Student: The target is acyl carrier protein from Methylophilaceae: MTDTLKIISQLIADKLEVDVETIKPESNLTELGMDSLDTFDIIFSAEDTFNIKVPNDKVDIATVQDVANLADALISEQHPK

The starting design is a 65-residue minibinder: NEEEEEEEEEEELRRRYREGLITIFITMRRAYSYPPYKNRPYKKAVRKALRRILEALEAALAAAQ

Backbone model:
Amino acid sequence: MTDTLKIISQLIADKLEVDVETIKPESNLTELGMDSLDTFDIIFSAEDTFNIKVPNDKVDIATVQDVANLADALISEQHPK
Amino acid sequence: NEEEEEEEEEEELRRRYREGLITIFITMRRAYSYPPYKNRPYKKAVRKALRRILEALEAALAAAQ
């Protein structure tokens, strides 16, 4: 599990008030009980956490891994180290 | 033919659904950036309104299937 994936999984676990171990990369966000508003909340939390800005058209997100992949890509584009 | 028209109508509805999600995302971002963002009743009111819109988008998409 990547550092980004771990952090995002913890953000989701905190929102849903569940143990992070119940959240797997392949987990479908809707099946975890999140609607699109919840998903966008997580995206905003990730923006603050990673200091990134997610484009307004990135609304096609299905799994925990999708959020992590999006974050990884944006970190690379906006904060190359 | 009639099946092609139905598929095109479904694609249009899915496109409108996606556009609706984008609009919701932009609205949430603006609401969360609004200077009195610490005003919890304001954020709750915006979120409640957006949930109604989301439910309407989902209902419209489900009705087309």

Where do they meet?

Tutor: Every structure and binding outcome here is predicted rather than measured. The target offers a hydrophobic patch of Leu37, Phe40, Ile43, Phe44 and Val59, bordered by acidic residues. The binder's first helix covers it with Leu21, Ile22, Ile24, Phe25 and Met28, flanked by Arg18 and Arg29. Its second helix lies against target Asp35 through Asp38.

Student: What does T23I+R40P+A56Q do to the binder?

Tutor: Thr23 in the first helix and Arg40 and Ala56 in the second have no lasting target contact. Predicted binding is about unchanged, so the start remains our reference, the best design so far. The replacements make no steady contact either.

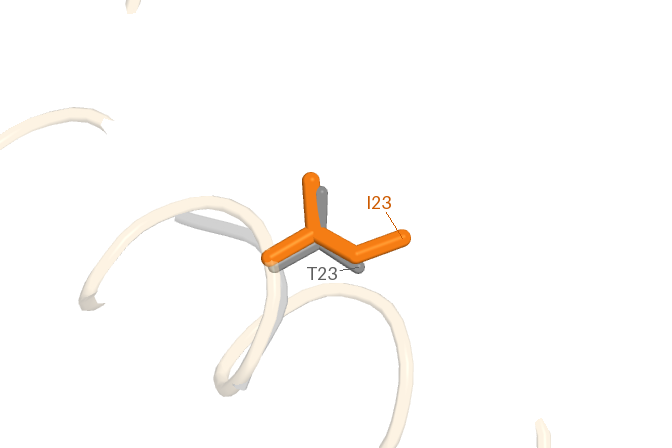
T23I, with the old side chain gray and the new orange; target residues, blue in close-ups, are too distant to appear. The close-ups each come from a single predicted structure, whose polar contacts are dashed; some don't hold up in repeat predictions, and the text doesn't count them.

Student: And I26A+R29H+R51K?

Tutor: Binder Ile26 touches target Asn56, and Arg51 meets target Asp35 and Leu37. Binder Arg29 forms a salt bridge with target Glu47, lies against Phe44 and Lys53, and hydrogen-bonds to Asn56 and the Val54 backbone. The design is predicted to diminish binding sharply, with no reliable complex. Histidine may be too short for arginine's network, though the mutations aren't separated.

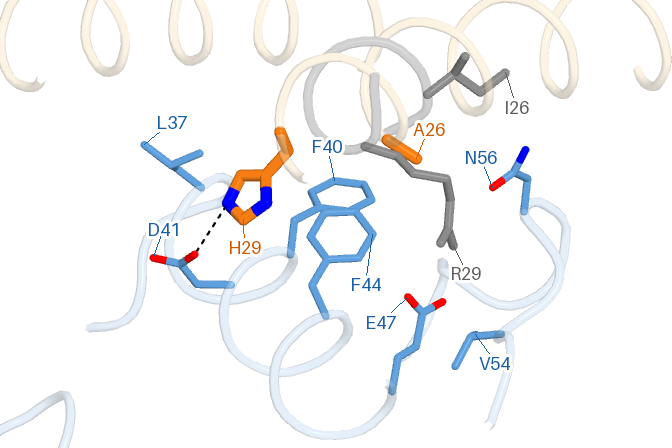
R29H and I26A near target Phe44, Glu47, Val54 and Asn56.

Student: What about F25Y+Y32D+R47Q?

Tutor: Binder Phe25 nestles among target Phe40, Ile43, Phe44 and Asn56. Tyr32 touches target Phe44 and hydrogen-bonds to Asp41, while Arg47 pairs with target Asp38 and Asp41. Predicted binding diminishes greatly, and the binder's placement becomes uncertain. Adding an acid while removing a positive charge probably suits this acidic surface poorly.

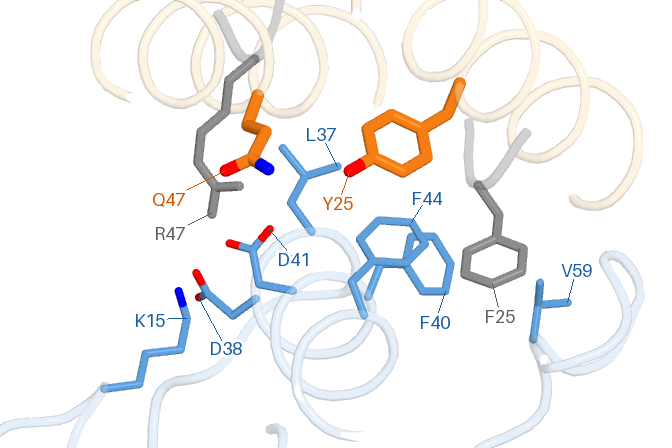
F25Y and R47Q overlaid on the earlier pose, near target Asp38, Phe40, Asp41 and Phe44.

Student: How does Y32R+R51K fare?

Tutor: Binder Tyr32 meets target Asp41 and Phe44, and Arg51 meets target Asp35 and Leu37. The pair is predicted to boost binding and becomes the reference. Arg32 stays against target Phe44 and trades the hydrogen bond for a salt bridge to target Asp48, while Lys51 keeps both partners. The new bridge may explain the gain, but neither mutation appears alone.

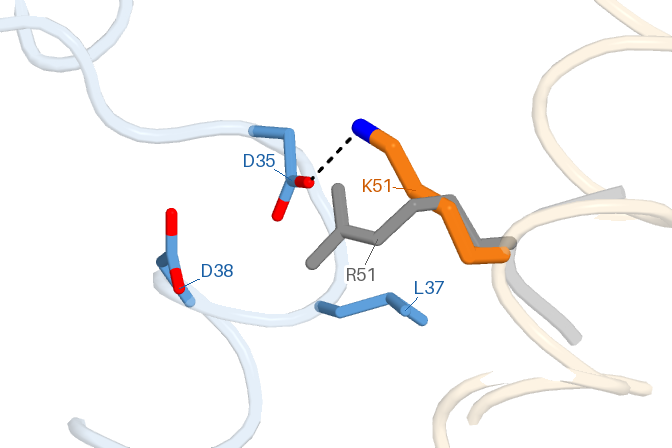
R51K beside target Asp35, Leu37 and Asp38.

Student: And R18F+R32F?

Tutor: Binder Arg18 pairs with target Asp60, touches Val59 and hydrogen-bonds to the Asp57 backbone; Arg32 pairs with target Asp48. This is predicted to diminish binding severely, and no dependable arrangement emerges. Phenylalanine can form neither salt bridge, a likely cause.

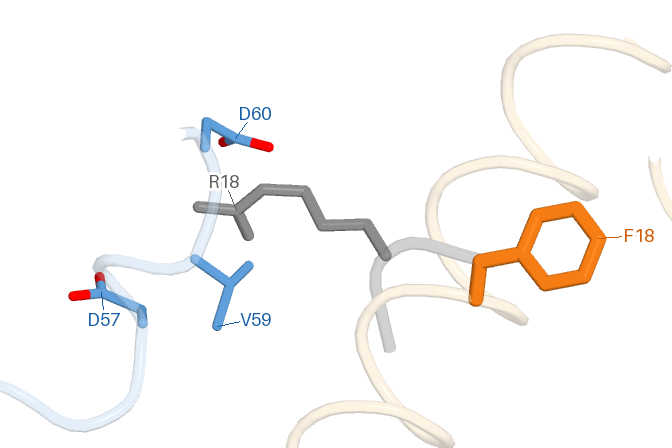
R18F overlaid on the earlier pose, beside target Asp57, Val59 and Asp60.

Student: What happens with I24R+R47K?

Tutor: Binder Ile24 rests on target Phe40. Arg47 touches target Leu37 and bridges to Asp38 and Asp41, near the target's like-charged Lys15. Modelled binding diminishes steeply, without a trustworthy complex. A charge may be unwelcome against the aromatic ring, or lysine may span the acids less well.

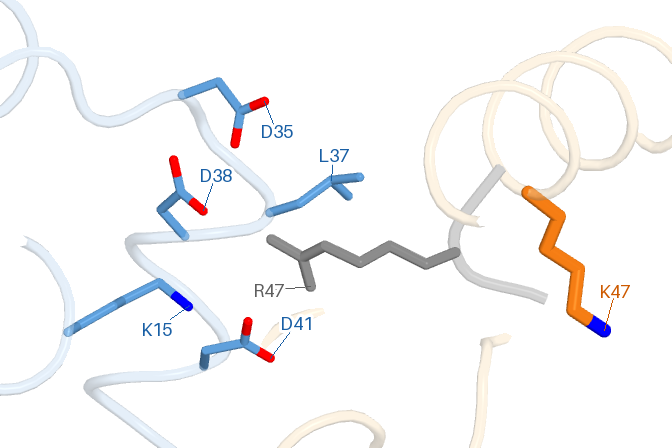
R47K overlaid on the earlier pose, near target Lys15, Leu37, Asp38 and Asp41.

Student: And R18Q+L21F+R29Y?

Tutor: Binder Arg18 and Arg29 pair with target Asp60 and Glu47, and Leu21 touches target Val59. These mutations are predicted to diminish binding heavily. The docking is unresolved, but losing both charges plausibly loosens the first helix's grip.

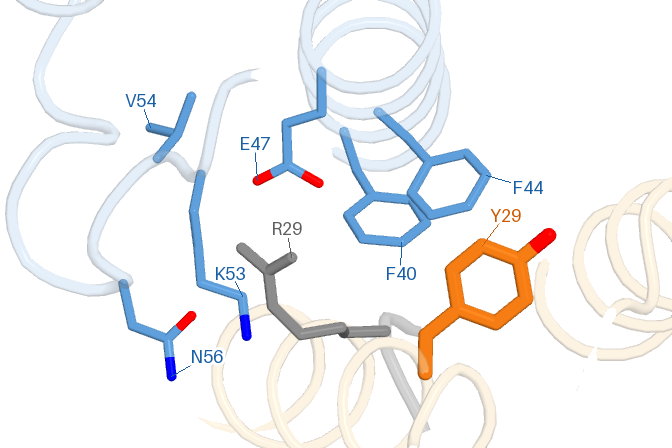
R29Y near target Phe44, Glu47, Lys53 and Asn56.

Student: What does P36L do?

Tutor: Pro36 sits in the binder's loop, with no steady target partner. The mutation is predicted to boost binding and joins the reference. Leu36 has no steady partner either, so contacts don't explain the gain.

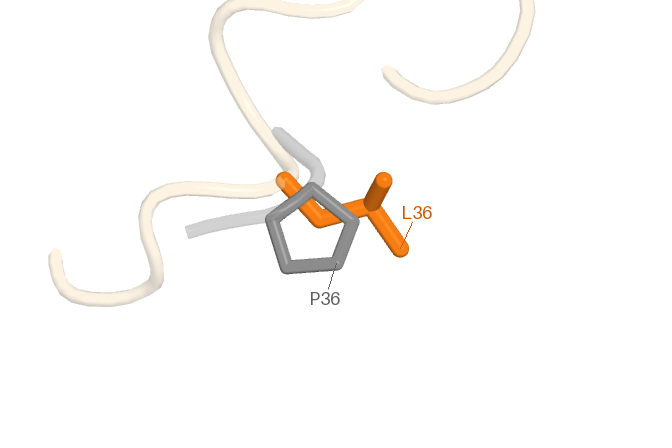
P36L, with no target residue close enough to draw.

Student: How about I22R+R32F?

Tutor: Binder Ile22 lies against target Asp57 and Val59, and Arg32 meets target Phe44 and Asp48. Predicted binding diminishes greatly. Arg22 only grazes the target, and Phe32 keeps the Phe44 contact without the salt bridge. Binder Arg18 also loses its backbone hydrogen bond. Poorer packing and lost charge pairing probably both contribute.

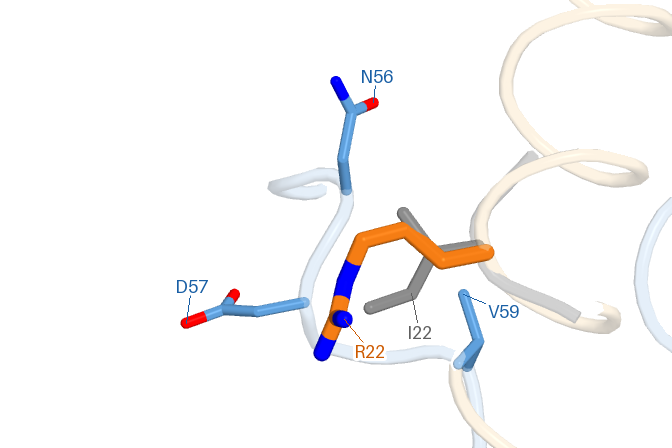
I22R beside target Asn56, Asp57 and Val59.

Student: And Y17S+R29A+R32Y?

Tutor: Binder Tyr17 just brushes target Ser36, while the arginines pair with target Glu47 and Asp48. The design is predicted to diminish binding drastically, leaving no convincing pose. Abandoning those neighbouring acids is a likely reason.

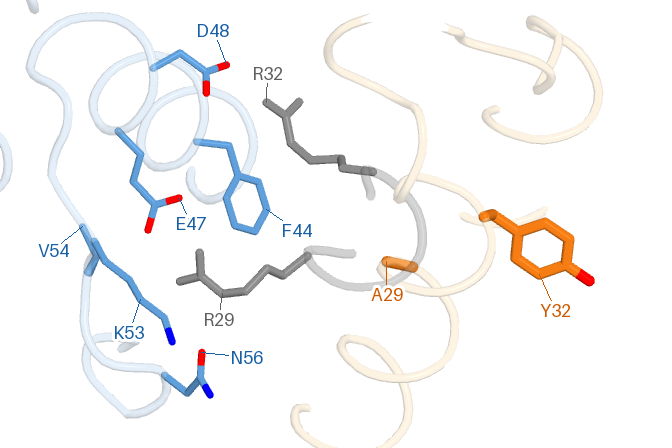
R29A and R32Y overlaid on the earlier pose, near target Phe44, Glu47 and Asp48.

Student: What comes of L21Q+I22L+F25Y?

Tutor: Binder Leu21 and Ile22 cover target Val59, and Phe25 sits in the hydrophobic patch. Computed binding diminishes sharply. Gln21 hydrogen-bonds to target Ser36, and Leu22 moves to target Asn56. Tyr25 keeps its packing, reaches target Val59 and bonds to the target's Val54 backbone. However, binder Arg18 and Arg29 each lose a hydrogen bond, so the new polar contacts apparently fail to repay what they disturb.

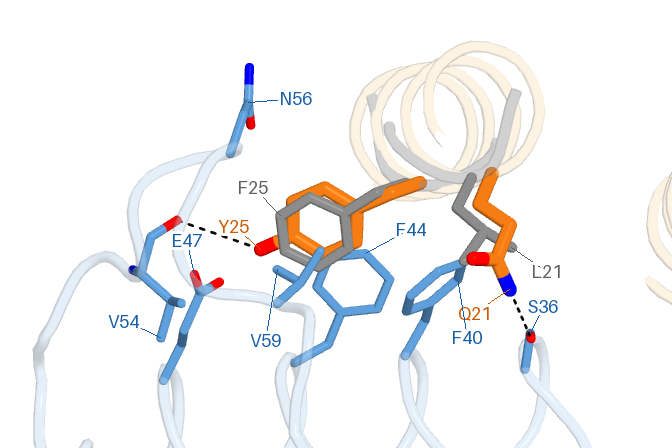
F25Y and L21Q among target Ser36, Phe40, Phe44, Val54 and Val59.

Student: And E4G+L13A+I53E?

Tutor: Binder Glu4 and Leu13 in the first helix and Ile53 in the second lack steady target contacts. Together the mutations are predicted to boost binding, giving a new reference. The replacements gain no lasting contacts, leaving the cause unclear.

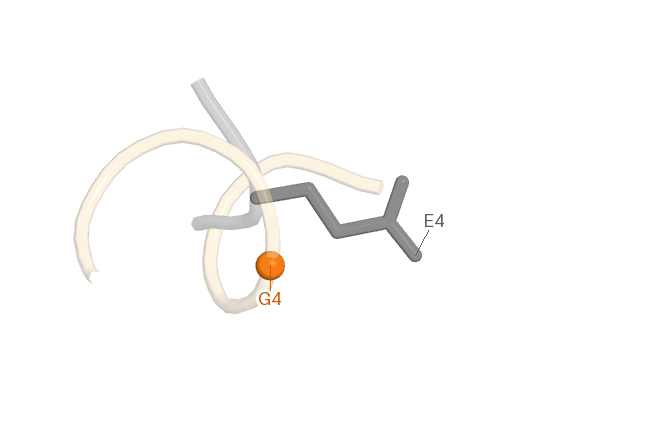
E4G, with no target residue within drawing range.

Student: What about T23S+K48R+A49P?

Tutor: None of these helical binder residues consistently touches the target. Predicted binding holds roughly level, and the reference stays. The new residues also stay out of the interface, though binder Arg18 stops touching target Val59.

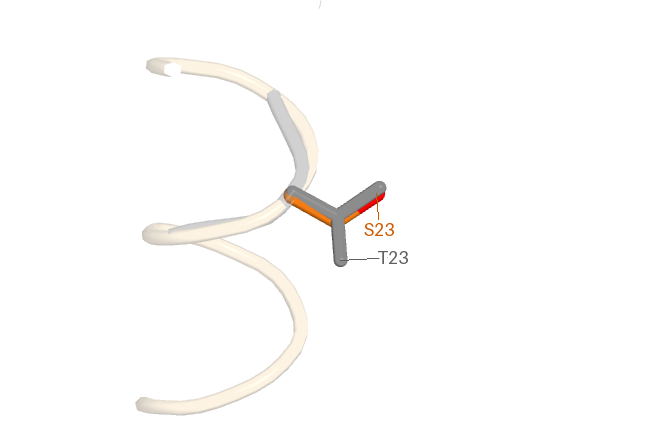
T23S, with no target residue near enough to show.

Student: And E2P+Y34S+K43R?

Tutor: Binder Glu2, Tyr34 and Lys43 lie in the first helix, loop and second helix respectively, without stable target partners. This design is predicted to boost binding and becomes the reference. No new contact accounts for it.

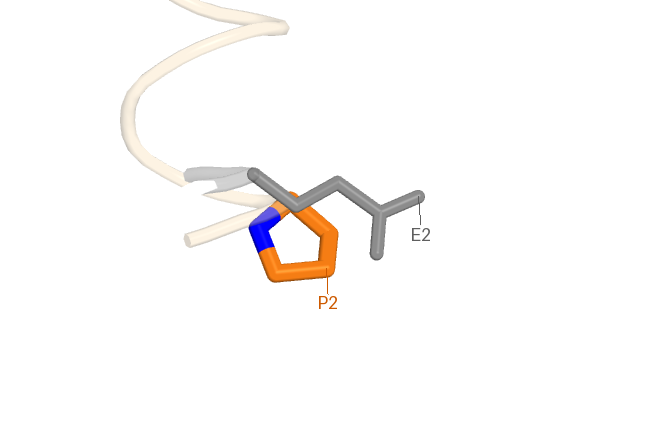
E2P, too far from the target for any of its residues to appear.

Student: How does I22T+F25R+R29L fare?

Tutor: Binder Ile22 and Phe25 supply hydrophobic packing, and Arg29 holds the network around target Glu47. Predicted binding diminishes greatly, and the binder shifts. Thr22 hydrogen-bonds to target Asn56, and Arg25 takes over target Glu47 while touching Phe44. Leu29 has no steady partner, and binder Arg18 releases target Asp57 and Asp60. A relocated salt bridge seems unable to replace the original fit.

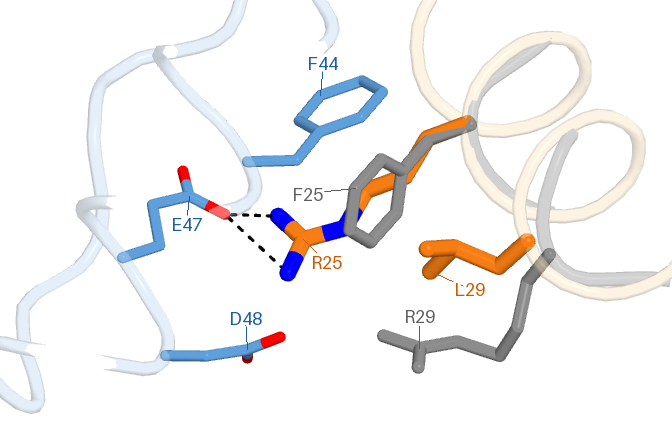
F25R and R29L near target Phe44, Glu47 and Asp48, with the old binder overlaid on the new pose.

Student: And R29I?

Tutor: Binder Arg29 engages target Phe44, Glu47, Lys53, Val54 and Asn56. This mutation alone is predicted to diminish binding severely, with no reliable placement. Arginine's reach, charge and hydrogen bonding probably all matter, which fits the designs carrying histidine, tyrosine, alanine or leucine here.

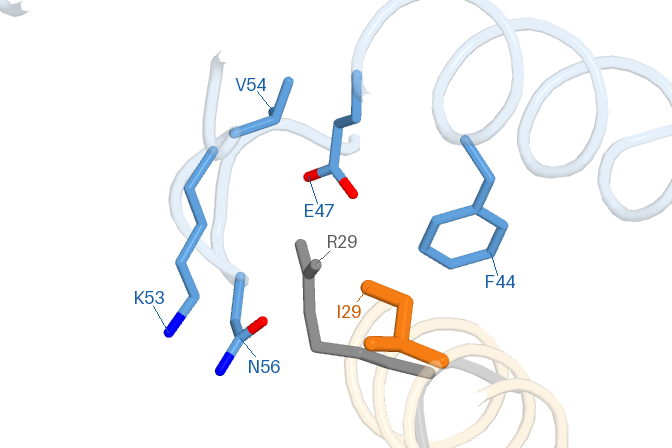
R29I overlaid on the earlier pose, beside target Phe44, Glu47, Lys53, Val54 and Asn56.

Student: What about R32Y+R43K+K51R?

Tutor: Binder Arg32 meets target Phe44 and Asp48, Lys51 meets target Asp35 and Leu37, and binder Arg43 has no steady partner. Modelled binding diminishes sharply. Tyr32 keeps the packing but only hydrogen-bonds to target Asp48. Arg51 adds a bridge to target Asp38, Lys43 stays unengaged, and binder Arg47 leaves target Leu37. Charge at binder position 32 may matter more than the added bridge, though it isn't isolated.

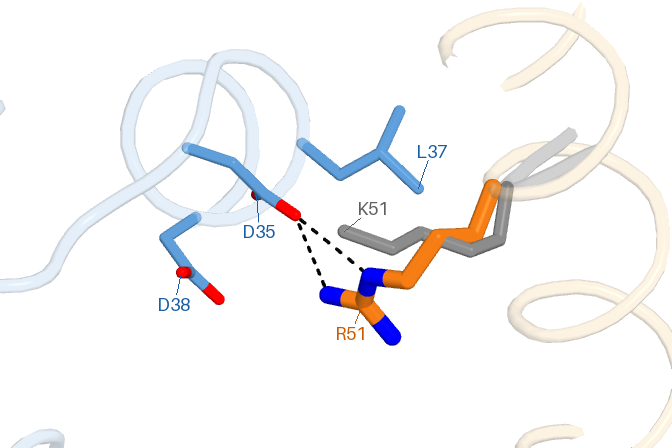
K51R beside target Asp35, Leu37 and Asp38.

Student: Which design is best overall?

Tutor: The one combining Y32R+R51K, P36L, E4G+L13A+I53E and E2P+Y34S+K43R, which is predicted to boost binding greatly over the start: NPEGEEEEEEEEARRRYREGLITIFITMRRARSSPLYKNRPYRKAVRKALKRELEALEAALAAAQ

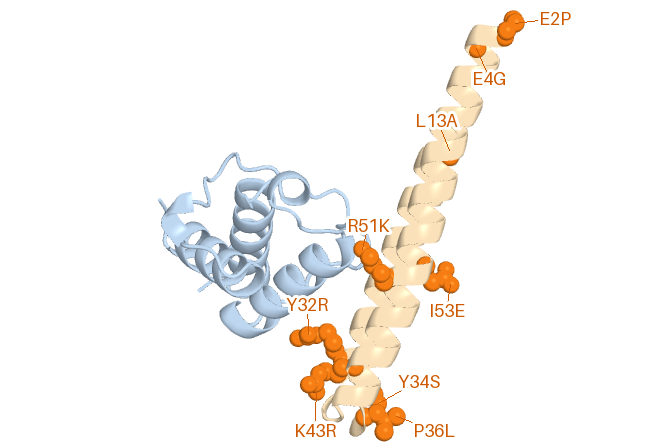
The final complex, with the target pale blue, the binder pale orange and side chains that differ from the start as orange spheres.

Student: So what does this target want?

Tutor: The predictions favor a hydrophobic centre ringed by positive charge. Binder Leu21 and Ile22 cover target Val59; Ile24, Phe25 and Met28 cover the patch around target Phe40; and Leu50 meets target Leu37. Around them, binder Arg18, Arg29, Arg32 and Lys51 pair with target Asp60, Glu47, Asp48 and Asp35 respectively, and binder Arg47 with target Asp38 and Asp41.

The case for Arg29 is clearest, since the other interface positions change only in combinations, if at all. The predictions argue against removing those charges or putting polar side chains in the centre, even when new hydrogen bonds form. They also favor some mutations outside the interface, for reasons the contacts don't reveal.